# Mutating a helical minibinder against a bacterial carrier domain

The starting design is an 86-residue minibinder with four helices, and it has no reliably predicted placement on its target, a bacterial carrier domain-containing protein. All structures and effects described here come from computation, not experiment.

Target sequence: MYQDKLRELLSKHGKLSVDAHGLETESDLYEAGLTSLTTVNLMLAIEDEFDVEFSDSMLSRKTFQSIGALCDALEELLD

Starting binder: HRLARAAAEAARRAIAAEGVEPRVARRLLRAFLKYLKVRVAWGEPDRRPMVEAFDEIPLADPDLTREDAERVNREFVRHARRLLGQ

Predicted structure:
Amino acid sequence: MYQDKLRELLSKHGKLSVDAHGLETESDLYEAGLTSLTTVNLMLAIEDEFDVEFSDSMLSRKTFQSIGALCDALEELLD
Amino acid sequence: HRLARAAAEAARRAIAAEGVEPRVARRLLRAFLKYLKVRVAWGEPDRRPMVEAFDEIPLADPDLTREDAERVNREFVRHARRLLGQ
Repeated sequence: MYQDKLRELLSKHGKLSVDAHGLETESDLYEAGLTSLTTVNLMLAIEDEFDVEFSDSMLSRKTFQSIGALCDALEELLD
Repeated sequence: HRLARAAAEAARRAIAAEGVEPRVARRLLRAFLKYLKVRVAWGEPDRRPMVEAFDEIPLADPDLTREDAERVNREFVRHARRLLGQ
């Protein structure tokens, strides 16, 4: 649902080894180059873009593992 | 709570002593707090100096300088260590 914007933010902040616009929804972002620090940068950008705040329970590696996981987290925050 | 207090104290000291704009200081501290929470949640107790971690935080604000970010980061780390007994 939010994939186009998430791919844009990944391209800007993830420092991935591949173009985020070409990643499959379930591709492992950590294998694509996401680290704990770039994850924080991405999280902050998502929070600013969608005017949300990730909960402490969402700060797990699972939340940022794929574009699909990020979409799921956003749906929960925006619902 | 202790990290939030440490962040607030570091921002006040950076503003008073170093002349860092308050808006810049708040953004840096928000990023630093999120970074600490992620490192704890991922089970990666990080012993790297926080200035190295802050080098990779995006500087979206045109008024933010790397030097100001480094000053705020050093003050925050110093103060946080005092509060945590390290």

Each trial mutates the template, meaning the best design so far, and is judged against it. Mutated positions always belong to the binder.

## Trial 1: Ile41, Arg42 and Leu58

Should isoleucine in place of Ala41, arginine in place of Trp42 and leucine in place of Pro58 be adopted, the target is predicted to be held more weakly. Helix 2 trades an aromatic ring for a charge, but neither design docks convincingly, so contacts cannot explain the loss.

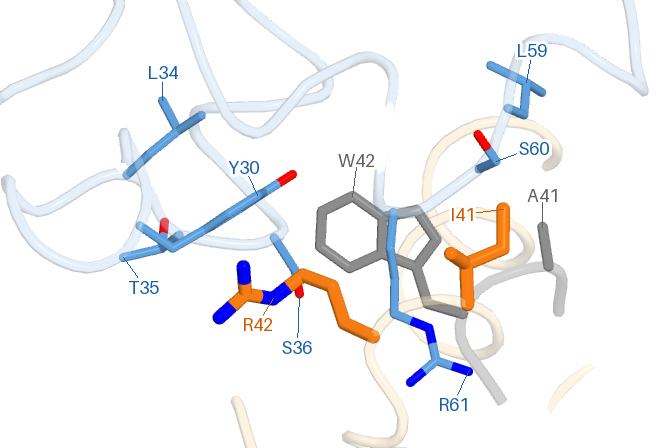
Arg42 and Ile41 with target Tyr30, Ser36, Leu59 and Arg61; close-ups show old side chains gray, new ones orange and target residues blue. These views use one predicted model apiece and draw its polar contacts as dashes; the text follows the consensus of the predictions, so the two can differ.

## Trial 2: His30, Ser37 and Leu56

The predicted change in binding for histidine in place of Arg30, serine in place of Lys37 and leucine in place of Glu56 is a decrease. Helices 2 and 3 give up charged side chains, and the placement stays uncertain.

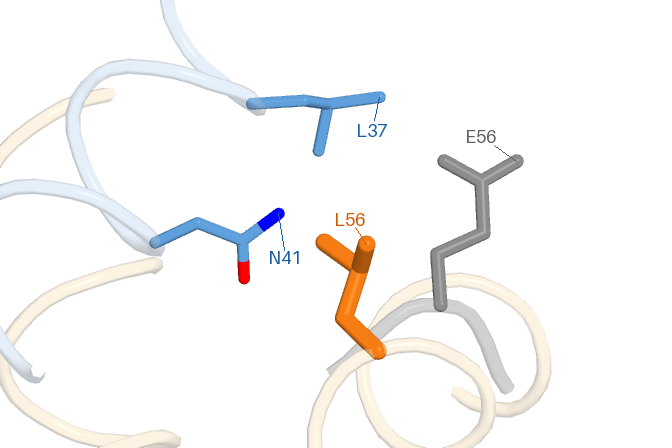
Leucine in place of Glu56 with target Leu37 and Asn41, the old binder overlaid on the new pose.

## Trial 3: Arg42 and Ala84

The variant with arginine in place of Trp42 and alanine in place of Leu84 probably binds worse, by prediction. Helices 2 and 4 each lose a large hydrophobic group, with no dependable pose to show which matters.

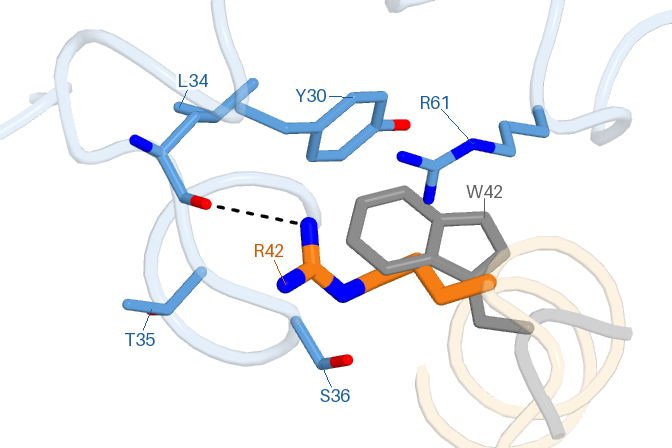
Arginine in place of Trp42 with target Tyr30, Ser36 and Arg61, the old binder overlaid on the new pose.

## Trial 4: Ile30, Leu37 and Tyr44

With isoleucine in place of Arg30, leucine in place of Lys37 and tyrosine in place of Glu44, a weaker hold is expected. Making helix 2 and the following loop more hydrophobic does not settle the binder's position.

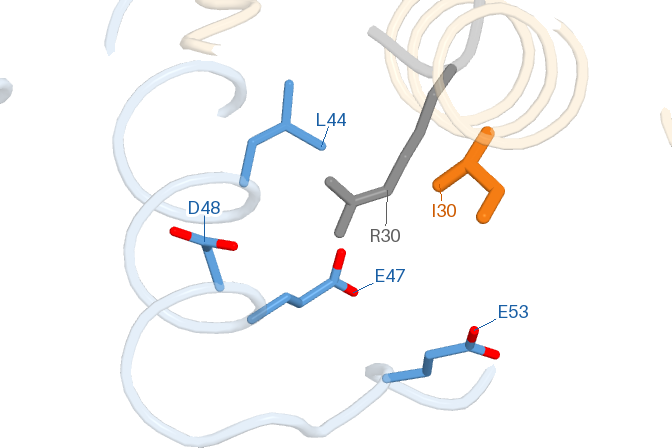
Isoleucine in place of Arg30 with target Leu44, Glu47, Asp48 and Glu53.

## Trial 5: Glu34 and Arg41

For glutamate in place of Lys34 and arginine in place of Ala41, computed binding decreases. Helix 2 has one charge reversed and another added, again without a trustworthy pose.

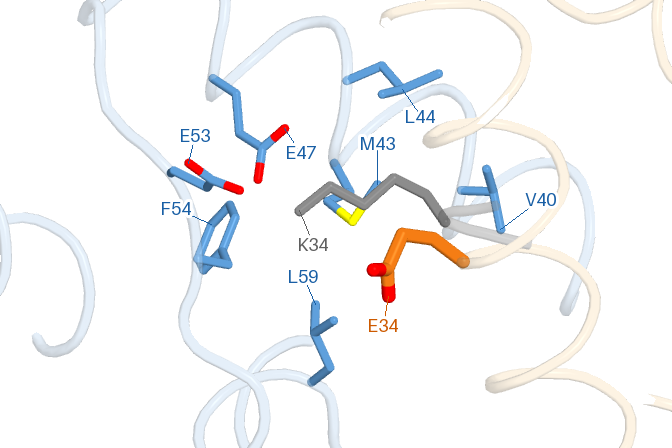
Glutamate in place of Lys34 with target Met43, Glu47, Glu53 and Phe54.

## Trial 6: Gly60

The variant with glycine in place of Ala60 is predicted to bind about equally well. Removing a methyl group from helix 3 leaves docking unresolved, and the starting design remains the template.

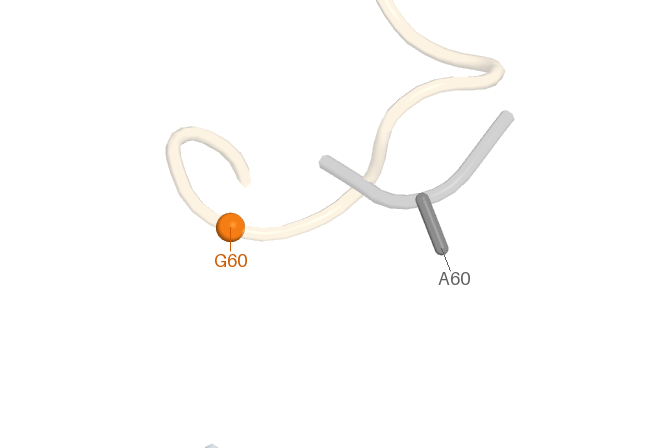
Glycine in place of Ala60, the old binder overlaid on the new pose.

## Trial 7: Pro21 and Val58

Should proline in place of Glu21 and valine in place of Pro58 be adopted, the target is predicted to be held far more tightly. A credible pose emerges, although neither new residue steadily touches the target. Proline can stiffen a loop, as at position 21, but disrupts backbone hydrogen bonding in a helix, as at 58, so the pair may improve the binder's own shape. This becomes the template.

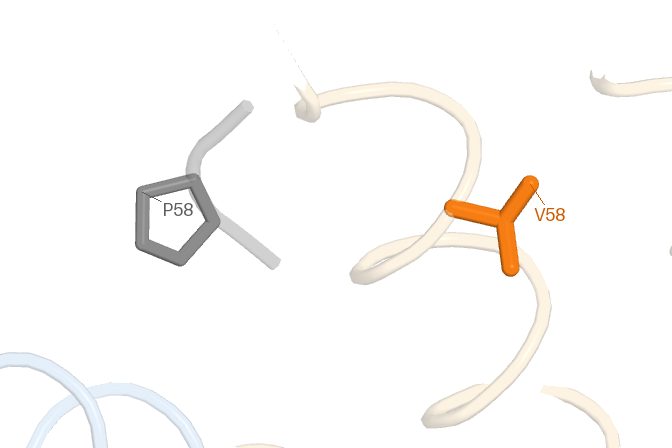
Valine in place of Pro58, the old binder overlaid on the new pose.

## Trial 8: Leu7, Arg33 and Glu68

Modelled binding increases with leucine in place of Ala7, arginine in place of Leu33 and glutamate in place of Asp68. These positions, in helices 1, 2 and 4, make no lasting target contact before or after. However, binder Arg39 gains a hydrogen bond to target Ser36, suggesting an indirect adjustment of the interface. All three mutations are kept.

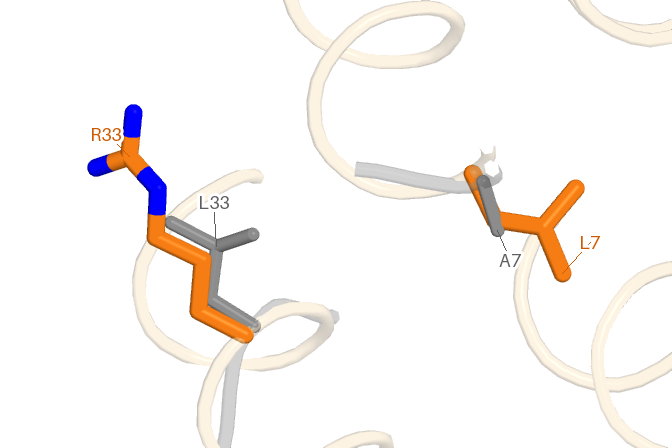
Leucine in place of Ala7 and arginine in place of Leu33.

## Trial 9: Ala30 and Tyr42

The variant with alanine in place of Arg30 and tyrosine in place of Trp42 is predicted to bind far worse. In the template's helix 2, Arg30 lies against target Leu44 and forms salt bridges with Glu47 and Asp48. Binder Trp42 nestles among target Tyr30, Ser36, Thr39, Ser60 and Arg61, and hydrogen-bonds to the Leu59 backbone.

The variant no longer docks reliably. Alanine cannot form salt bridges, and tyrosine has a smaller ring with a differently placed donor, so either mutation could be responsible. The template stands.

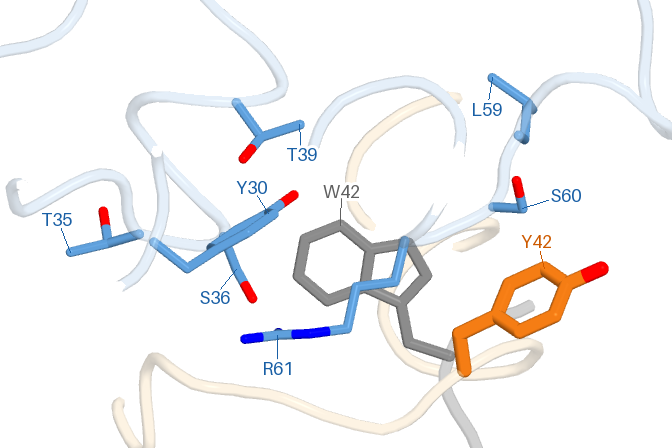
Tyrosine in place of Trp42 with target Tyr30, Ser36, Thr39, Leu59, Ser60 and Arg61.

## Trial 10: Ser38 and Met53

With serine in place of Val38 and methionine in place of Ala53, a far weaker hold is expected. Binder Val38, in helix 2, rests on target Val40 and Leu59, while Ala53, in helix 3, only grazes target Leu37. The variant loses its defined pose. Small, polar serine may suit the hydrophobic patch poorly, or methionine may crowd the edge. Neither is retained.

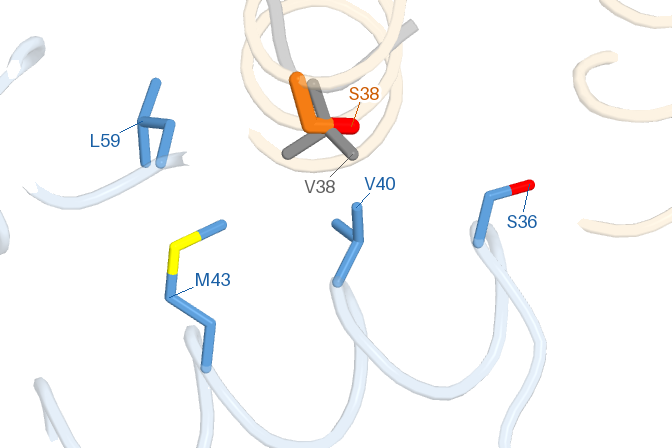
Serine in place of Val38 with target Val40, Met43 and Leu59, the variant overlaid on the earlier pose.

## Trial 11: Phe55

The predicted change in binding for phenylalanine in place of Asp55 is an increase. Neither side chain consistently reaches the target, so contacts offer no explanation. Aspartate is a poor helix former, and replacing it might steady helix 3. The mutation joins the template.

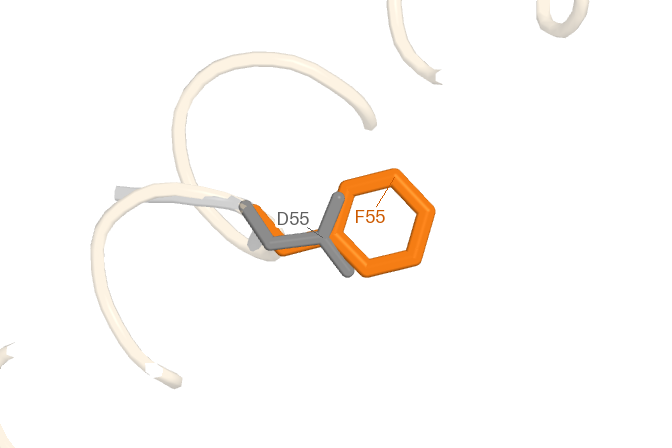
Phenylalanine in place of Asp55, with no target residue nearby.

## Trial 12: Ser1 and Arg75

The variant with serine in place of His1 and arginine in place of Glu75 probably binds better, by computation. Neither the N-terminus nor this helix 4 position engages the target, before or after. Added positive charge might complement the acidic target, but the mutations are not tested separately. Both carry forward.

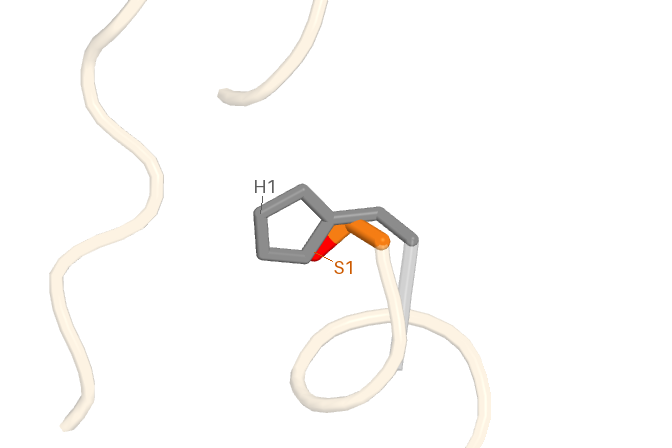
Serine in place of His1, with no target residue nearby.

## Trial 13: Ala36, Gly60 and Glu63

Should alanine in place of Leu36, glycine in place of Ala60 and glutamate in place of Asp63 be adopted, the predicted hold is about as tight. These sites, in helix 2, helix 3 and a loop, lack persistent target contacts in both designs. The template is unchanged.

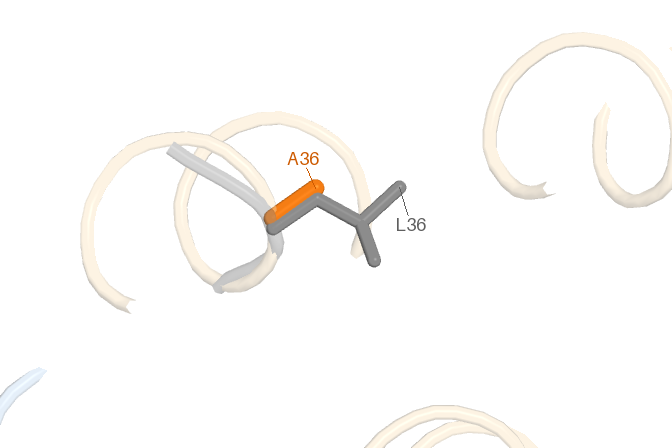
Alanine in place of Leu36, with no target residue nearby.

## Trial 14: Gly60 and Glu79

For glycine in place of Ala60 and glutamate in place of His79, computed binding is essentially unchanged. Position 60 and the new charge on helix 4 both stay off the interface, and the pair is set aside.

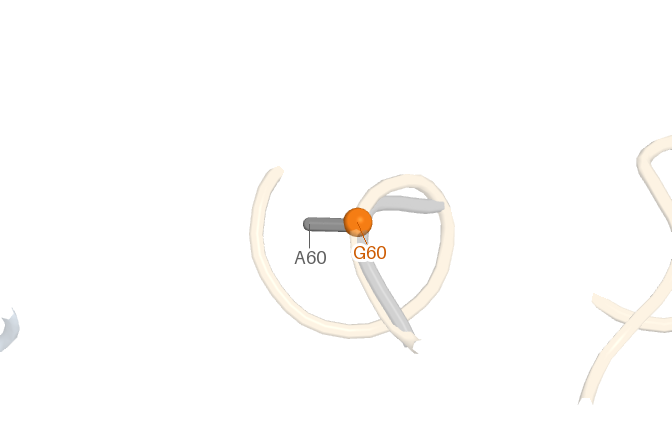
Glycine in place of Ala60, with no target residue nearby.

## Trial 15: Glu12 and Gly60

The variant with glutamate in place of Arg12 and glycine in place of Ala60 is expected to bind about equally well. Neither site maintains a target contact, and the helix 1 charge reversal appears tolerated. The template stays.

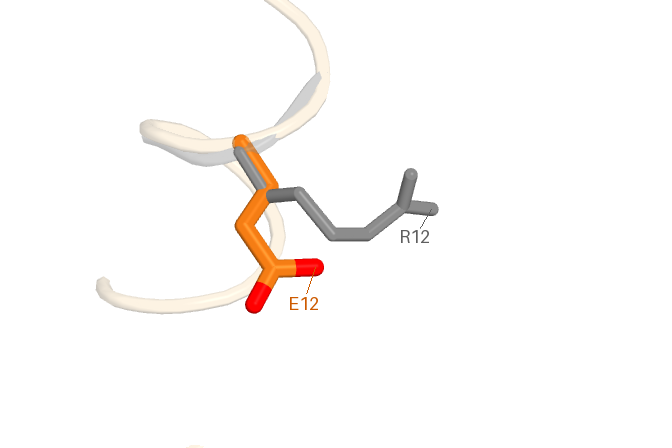
Glutamate in place of Arg12, with no target residue nearby.

## Trial 16: Ala36 and Gly60

With alanine in place of Leu36 and glycine in place of Ala60, the modelled hold weakens. No steady target contact is lost at either site, though shrinking both side chains could loosen the binder's own packing. Trial 13 differs only by Glu63, which may offset the cost. The pair is dropped.

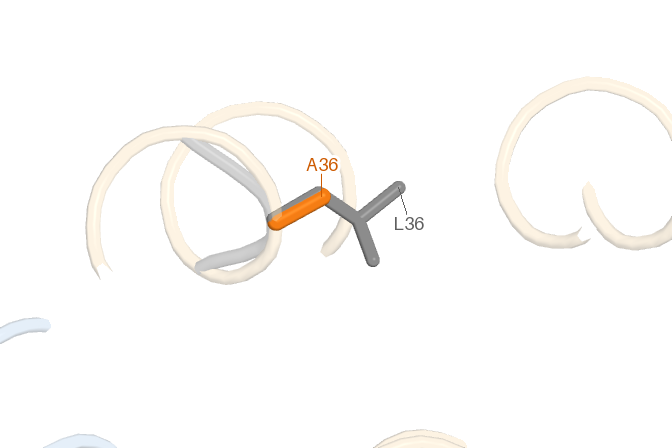
Alanine in place of Leu36, with no target residue close enough to draw.

## The resulting design

The best design is that of trial 12, which accumulates the mutations of trials 7, 8, 11 and 12. It has a confidently modelled interface and is predicted to bind far better than the start.

Final binder: SRLARALAEAARRAIAAEGVPPRVARRLLRAFRKYLKVRVAWGEPDRRPMVEAFFEIVLADPDLTREEAERVNRRFVRHARRLLGQ

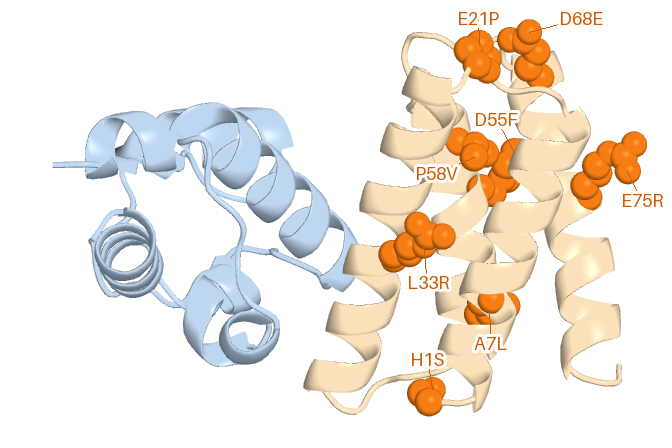
The final complex, target pale blue and binder pale orange, with mutated side chains as orange spheres.

## What this target wants from a binder

The predictions favor an interface carried by helix 2, with a hydrophobic centre. Binder Tyr35, Val38 and Ala41 together cover target Leu37, Val40 and Leu59, while Glu56 and Ile57 of helix 3 also lean on Leu37. Position 42 suits tryptophan, a broad ring that can hydrogen-bond to the target's Leu59 backbone.

Around this centre, the models favor complementary charges. Binder Arg30 pairs with target Glu47 and Asp48, Lys37 with target Asp56, and Glu44 with target Arg61. Binder Lys34 bridges target Glu47 and Glu53, lies against Met43 and hydrogen-bonds to the Phe54 backbone. Binder Arg39 adds its hydrogen bond to target Ser36.

The predictions argue against removing these charge pairs, replacing Trp42 or making Val38 polar, although each such change is tested only alongside others. Every retained mutation lies outside the steady contacts, so the computed gains seem to come from better supporting a binding face that is already present.